# A nanobody against a Moraxella phosphatase-like domain protein

The target was the beta-lactamase hydrolase-like protein phosphatase-like domain-containing protein from Moraxella, possibly a single domain of it.

Target sequence: MHSSITLYKQIHPCQCQTLAKLGFKSLVNLRFDDESEHQPTSQSIQDSARMAGLDYHHLPIDGSECVDKAKVASFAKLINELPKPVMVFCNSGSRAKRLYQCALISGLI

Starting nanobody, numbered sequentially: QLQLVESGGGLVQAGGSMRLSCAASRNEGNVVYGWHRQAPGKQRELVAKIWDGTTDYADSVKGRFTISRDNTKNTVYLQMNSLKVEDTAVYYCAAINMDNLLDYWGQGTQVTVSS

Predicted structure:
């Protein structure tokens, strides 16, 4: 699901205005800075998100297959509190999907 | 390039109904279609959107407006019921490709609700 949470690939600062037009209220970045060459920094996305009127949160998660339970809990708390709709993004979206599924299975969201 | 043409606007009395149509020049996958409106002196606001069958609405129109899509005709509709004077605005159709986040807009259609 769904209309309140979108799991997505890397976004770029210039796209924040379009996300606001789509009705998004919040962004959650799951990447550490400098995971890949030419990756926008968290700060640059935050600046553009604020200019577009979006809440922005940086919750870096290791891309490994082992999802830390403490990180799942932090993610779930954040998702439950943020204005919706929320876009959660990483590089390809797969990390976001794993984290979201873990939170769902755990009953935390 | 994707082109959007709105139709169906006009004058309607409060309490009445109206259906807007938005014809898209081609069918593209993974696209969010939406209706936005801009009342005089106000900023453009999202009214309704549809993505892969899932719909979402602004609180001000929930229960009164319905967005739908006919994939065979590449057409998106906005059914507006129980219209109020405050629904008066230019209504714009938008399409946003979710693979690249590029947006496309129609030229708008005027909806005027008289009391």

All structures and binding effects described here were inferred by computation, not observed in experiments.

## CDR2 and CDR3 contacts

The first mutant changed W to H at position 51, in CDR2, and was predicted to bind more tightly than the starting nanobody. W51 had rested against target T6, whereas histidine made no lasting contact. Elsewhere, binder W105 gained a contact with target K21, although the contacts did not clearly explain the improvement. This mutant became the reference.

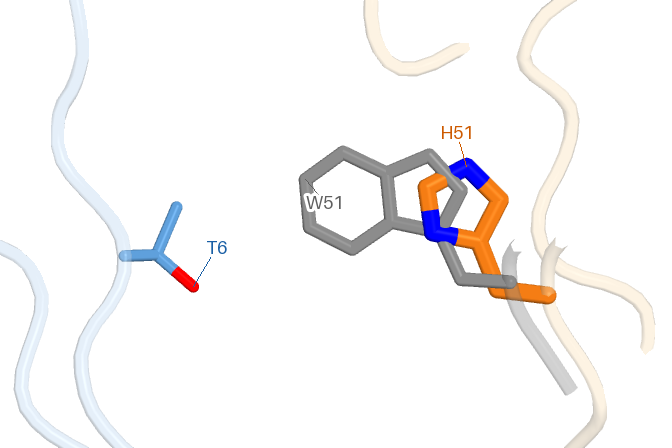
W to H at position 51 near target T6, with the old side chain gray, the new one orange and the target blue. In every panel, a dashed line is a polar contact in that particular model; only those that persist from model to model count as bonds in the text.

Changing I to S at position 96, in CDR3, greatly reduced predicted binding. Isoleucine had covered T18 and L22 on a target helix. Serine still touched L22 and hydrogen-bonded to target K21, and binder D103 gained contacts with target T18 and K21. These additions apparently could not make up for the lost hydrophobic bulk, and I96 stayed.

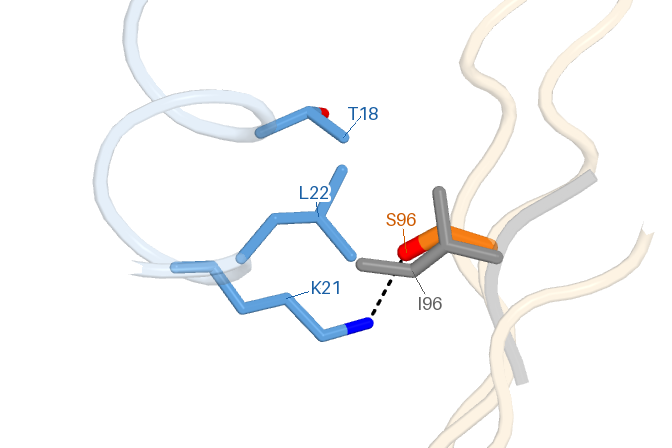
I to S at position 96, with target T18, K21 and L22.

With D to Y at position 103, also in CDR3, predicted affinity was far lower. Aspartate had formed a salt bridge with target K21, which neutral tyrosine could not reproduce, and the mutant could not be placed reliably on the target.

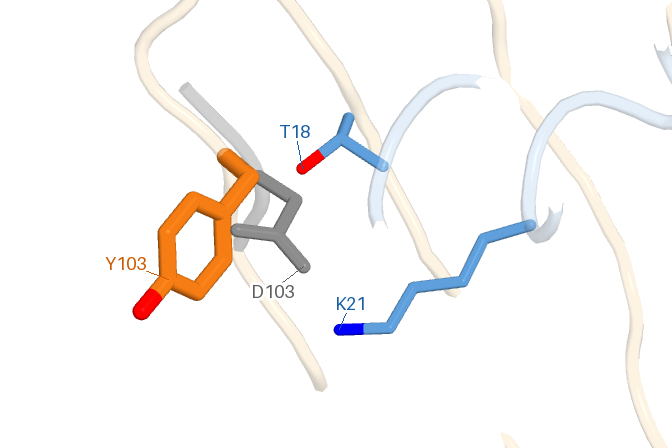
D to Y at position 103, overlaid on the reference pose beside target T18 and K21.

D to E at position 99, in CDR3, left predicted binding essentially unchanged. Both residues hydrogen-bonded to K9 in a target loop through their backbone, which probably made the extra side-chain length unimportant. The reference kept D99.

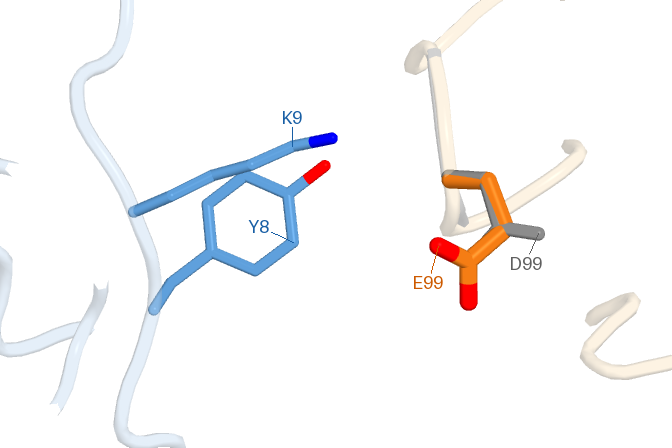
D to E at position 99, with target Y8 and K9.

A CDR3 double mutant, N to L at position 100 and D to Q at position 103, was predicted to bind much more weakly. In the reference, N100 made a backbone hydrogen bond to target Q15 and D103 paired with target K21. No dependable arrangement emerged for the mutant. Losing the charge was a plausible cause, but the two changes could not be separated.

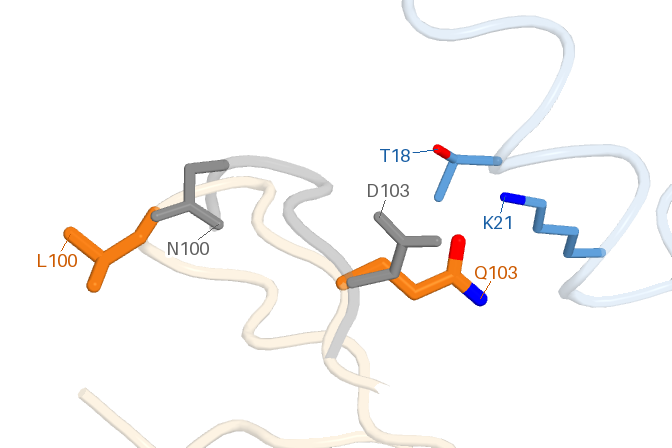
N to L at position 100 and D to Q at position 103, overlaid on the reference pose with target T18 and K21.

Predicted affinity was also far lower for L to F at position 101. This CDR3 leucine had nestled between Y8 on a target strand and Q15 and L19 on the target helix. The larger, rigid ring may not have fitted that space, although the mutant's placement was too uncertain to tell.

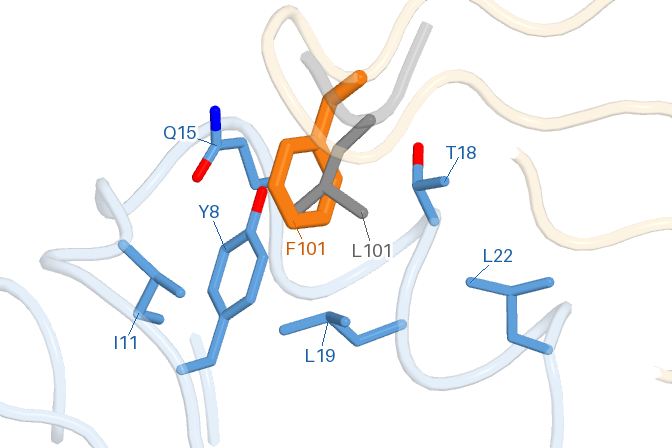
L to F at position 101, among target Y8, I11, Q15, T18, L19 and L22.

N to Q at position 100 reduced predicted binding. Glutamine carried the same amide on a longer side chain and kept the backbone hydrogen bond to target Q15, so the contacts did not account for the loss.

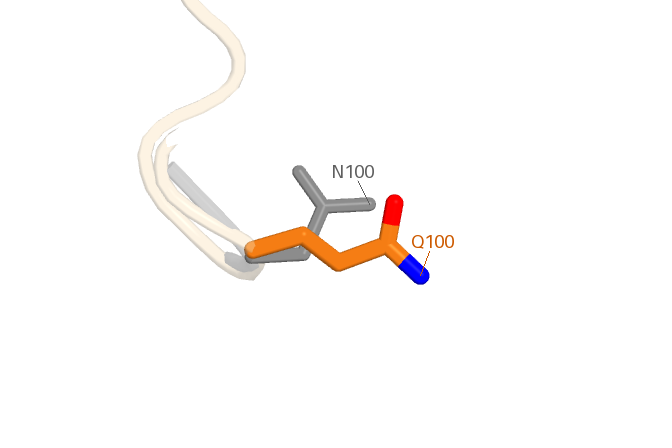
N to Q at position 100, with no target residue near enough to show.

## Facing the target helix

The mutant with D to K at position 103 was predicted to bind more weakly. The salt bridge to target K21 disappeared, and the nanobody sat differently, with its new lysine hydrogen-bonding to the backbone of target I109. Repulsion between the lysines may have disfavored the original arrangement, and the alternative one may explain why the loss was milder than with tyrosine.

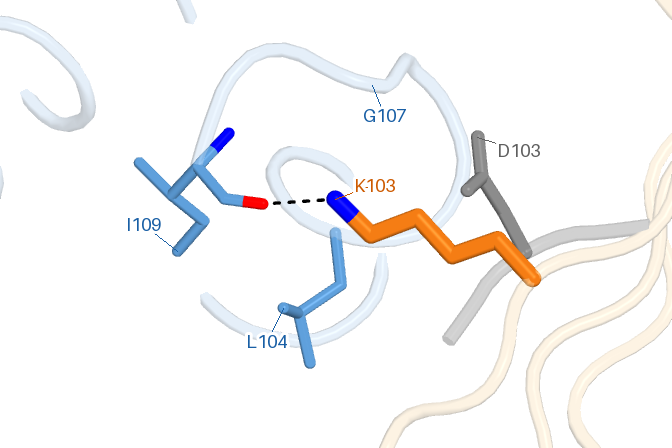
D to K at position 103, with the reference overlaid on the mutant's pose near target L104, G107 and I109.

Changing K to Y at position 49, in CDR2, sharply lowered predicted affinity. Lysine had donated a hydrogen bond to the backbone of target L22, whereas the mutant had no well-defined binding mode. A stiff aromatic side chain probably could not reach that backbone as the flexible amine had.

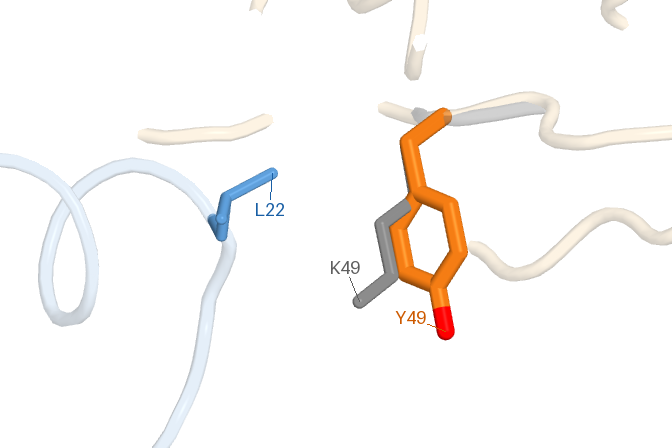
K to Y at position 49, overlaid on the reference pose beside target L22.

For I to E at position 96, predicted binding was greatly reduced. Isoleucine had lain against target T18 and L22, and no convincing complex emerged with glutamate. As with serine, the result suggested that this patch needed a largely nonpolar partner, despite the positive charge of target K21 nearby.

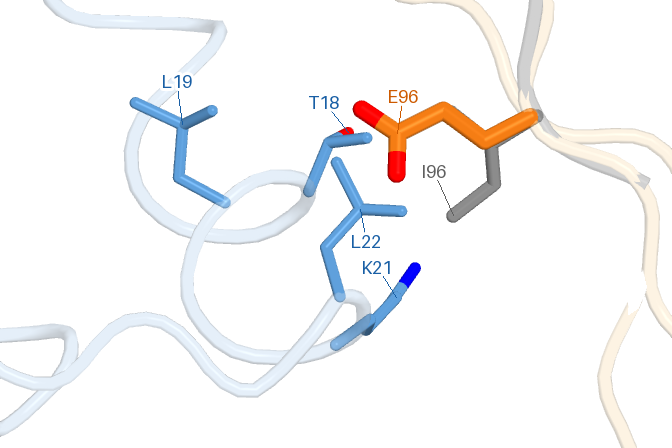
I to E at position 96, overlaid on the reference pose with target T18, L19, K21 and L22.

## The middle of CDR3 and CDR1

Together, N to R at position 97 and N to D at position 100 improved predicted binding. Neither residue at CDR3 position 97 engaged the target steadily, and D100 only grazed target Y8 and Q15, without the earlier backbone hydrogen bond to Q15. The contacts therefore did not explain the gain. Loop shape or electrostatics may have contributed, but neither change could be credited alone. Both joined H51 in the new reference.

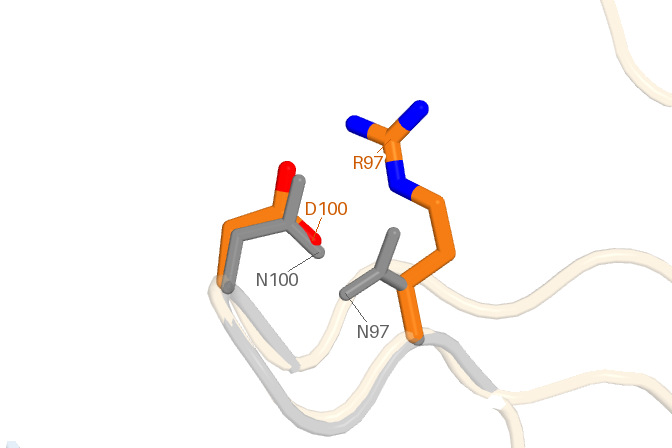
N to R at position 97 and N to D at position 100, with no target residue near enough to show.

Combining V to W at position 32, in CDR1, with D to W at position 99 gave far lower predicted affinity. W32 touched target L22 as valine had, and W99 kept the backbone hydrogen bond to target K9 while adding one to Y8. Binder H36 gained a hydrogen bond to the backbone of target K21, but binder M98 lost its packing against target L22. Either large ring might have disturbed the fit around that leucine.

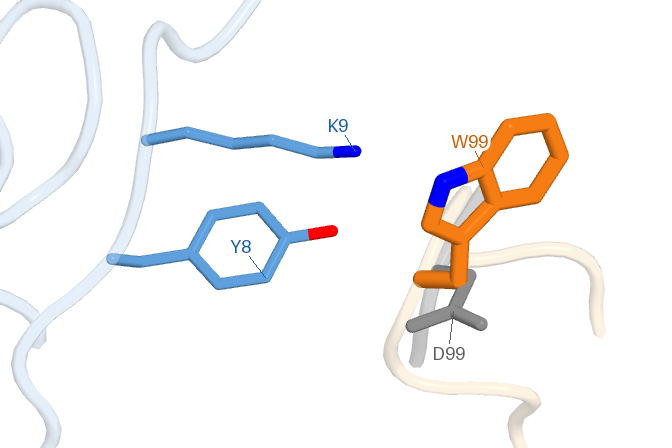
D to W at position 99, with target Y8 and K9.

The mutant carrying V to Y at position 32 and I to W at position 96 was likewise predicted to bind much more weakly. Y32 left target L22 and only brushed T6, while W96 kept target L22 but lost T18. The nanobody shifted, bringing its H36 against target L22, with a hydrogen bond to that residue's backbone, and its D56 against target S3. Binder K49 and M98 both lost their hold on L22, suggesting that the combined bulk had pushed them away.

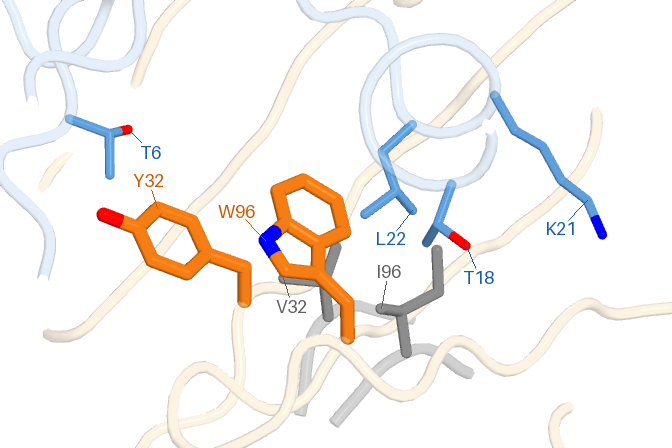
V to Y at position 32 and I to W at position 96, with target T6, T18, K21 and L22.

## Around target T18 and K21

With D to E at position 103, predicted affinity was higher. Glutamate preserved the salt bridge to target K21, added a hydrogen bond to target T18 and packed against both. The extra methylene apparently let the same charge reach further along the helix. E103 was carried into the reference.

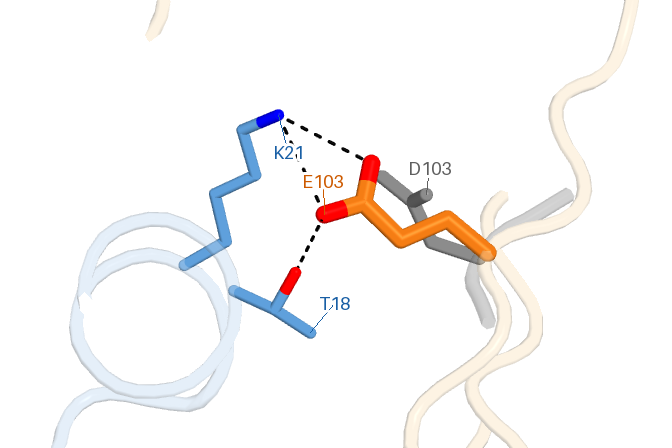
D to E at position 103, with target T18 and K21.

Predicted binding was about the same after changing I to Y at position 96. Tyrosine maintained the contacts with target T18 and L22 and also reached K21. Its ring probably supplied the nonpolar surface that serine and glutamate lacked, but without a clear gain the reference retained I96.

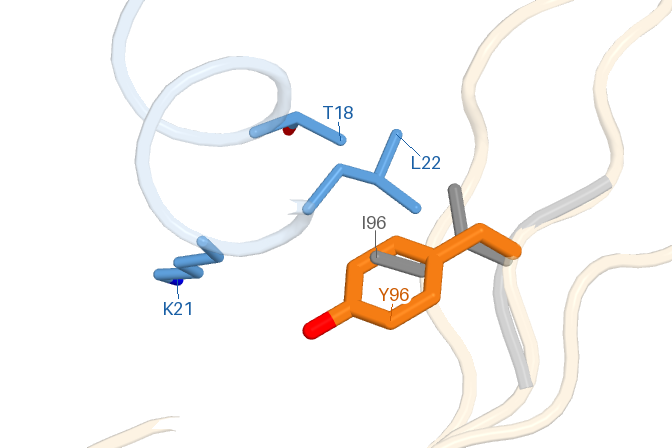
I to Y at position 96, with target T18, K21 and L22.

E to L at position 103 greatly reduced predicted binding. Leucine still lay against target K21, but the salt bridge and the contacts with target T18 were gone, and binder M98 came away from target L22. Packing alone seemed unable to replace the carboxylate, so E103 stayed.

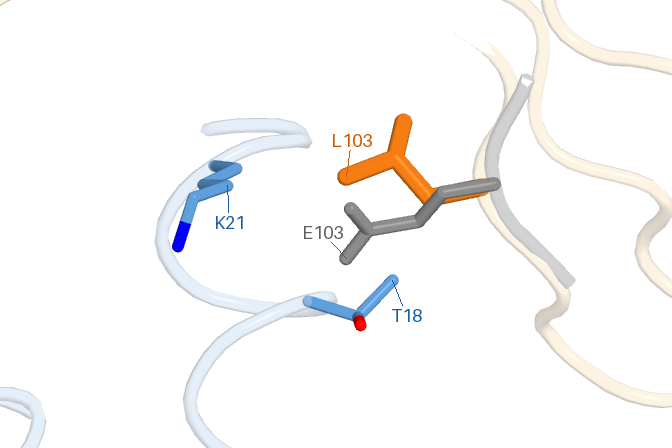
E to L at position 103, with target T18 and K21.

## The whole interface

The best design combined W to H at position 51, N to R at position 97, N to D at position 100 and D to E at position 103. It was predicted to bind far more tightly than the starting nanobody, and its interface was modelled with confidence.

Final sequence: QLQLVESGGGLVQAGGSMRLSCAASRNEGNVVYGWHRQAPGKQRELVAKIHDGTTDYADSVKGRFTISRDNTKNTVYLQMNSLKVEDTAVYYCAAIRMDDLLEYWGQGTQVTVSS

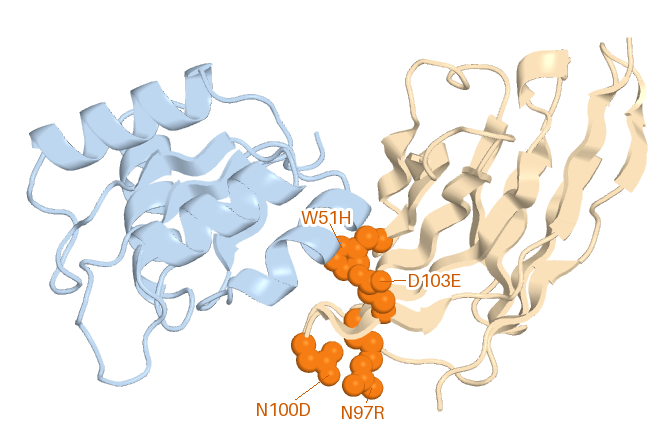
The final complex, with the target pale blue, the binder pale orange and the side chains that differ from the start as orange spheres.

The predictions favored a binder that covered the target helix with well-fitted nonpolar side chains. Binder V32, I96 and M98 gathered around target L22, and binder L101 sat among target Y8, Q15 and L19. Hydrogen bonds framed this patch, from the backbones of binder M98 and D99 to target Y8 and K9, and from binder K49 to the backbone of target L22. Binder position 103 did best with an acid to meet target K21, especially glutamate, which also reached T18. Binder H36 and T54 added packing against target K21 and H2, respectively. H51 and the R97 and D100 pair were favored despite making little direct contact.

In the binder, tyrosine at 96 and glutamate at 99 were tolerated. The predictions argued against losing the negative charge at 103, or placing serine or glutamate at 96, glutamine at 100, phenylalanine at 101 or tyrosine at 49. They also disfavored pairing a large aromatic at 32 with tryptophan at 96 or 99, even though those pairs brought new contacts.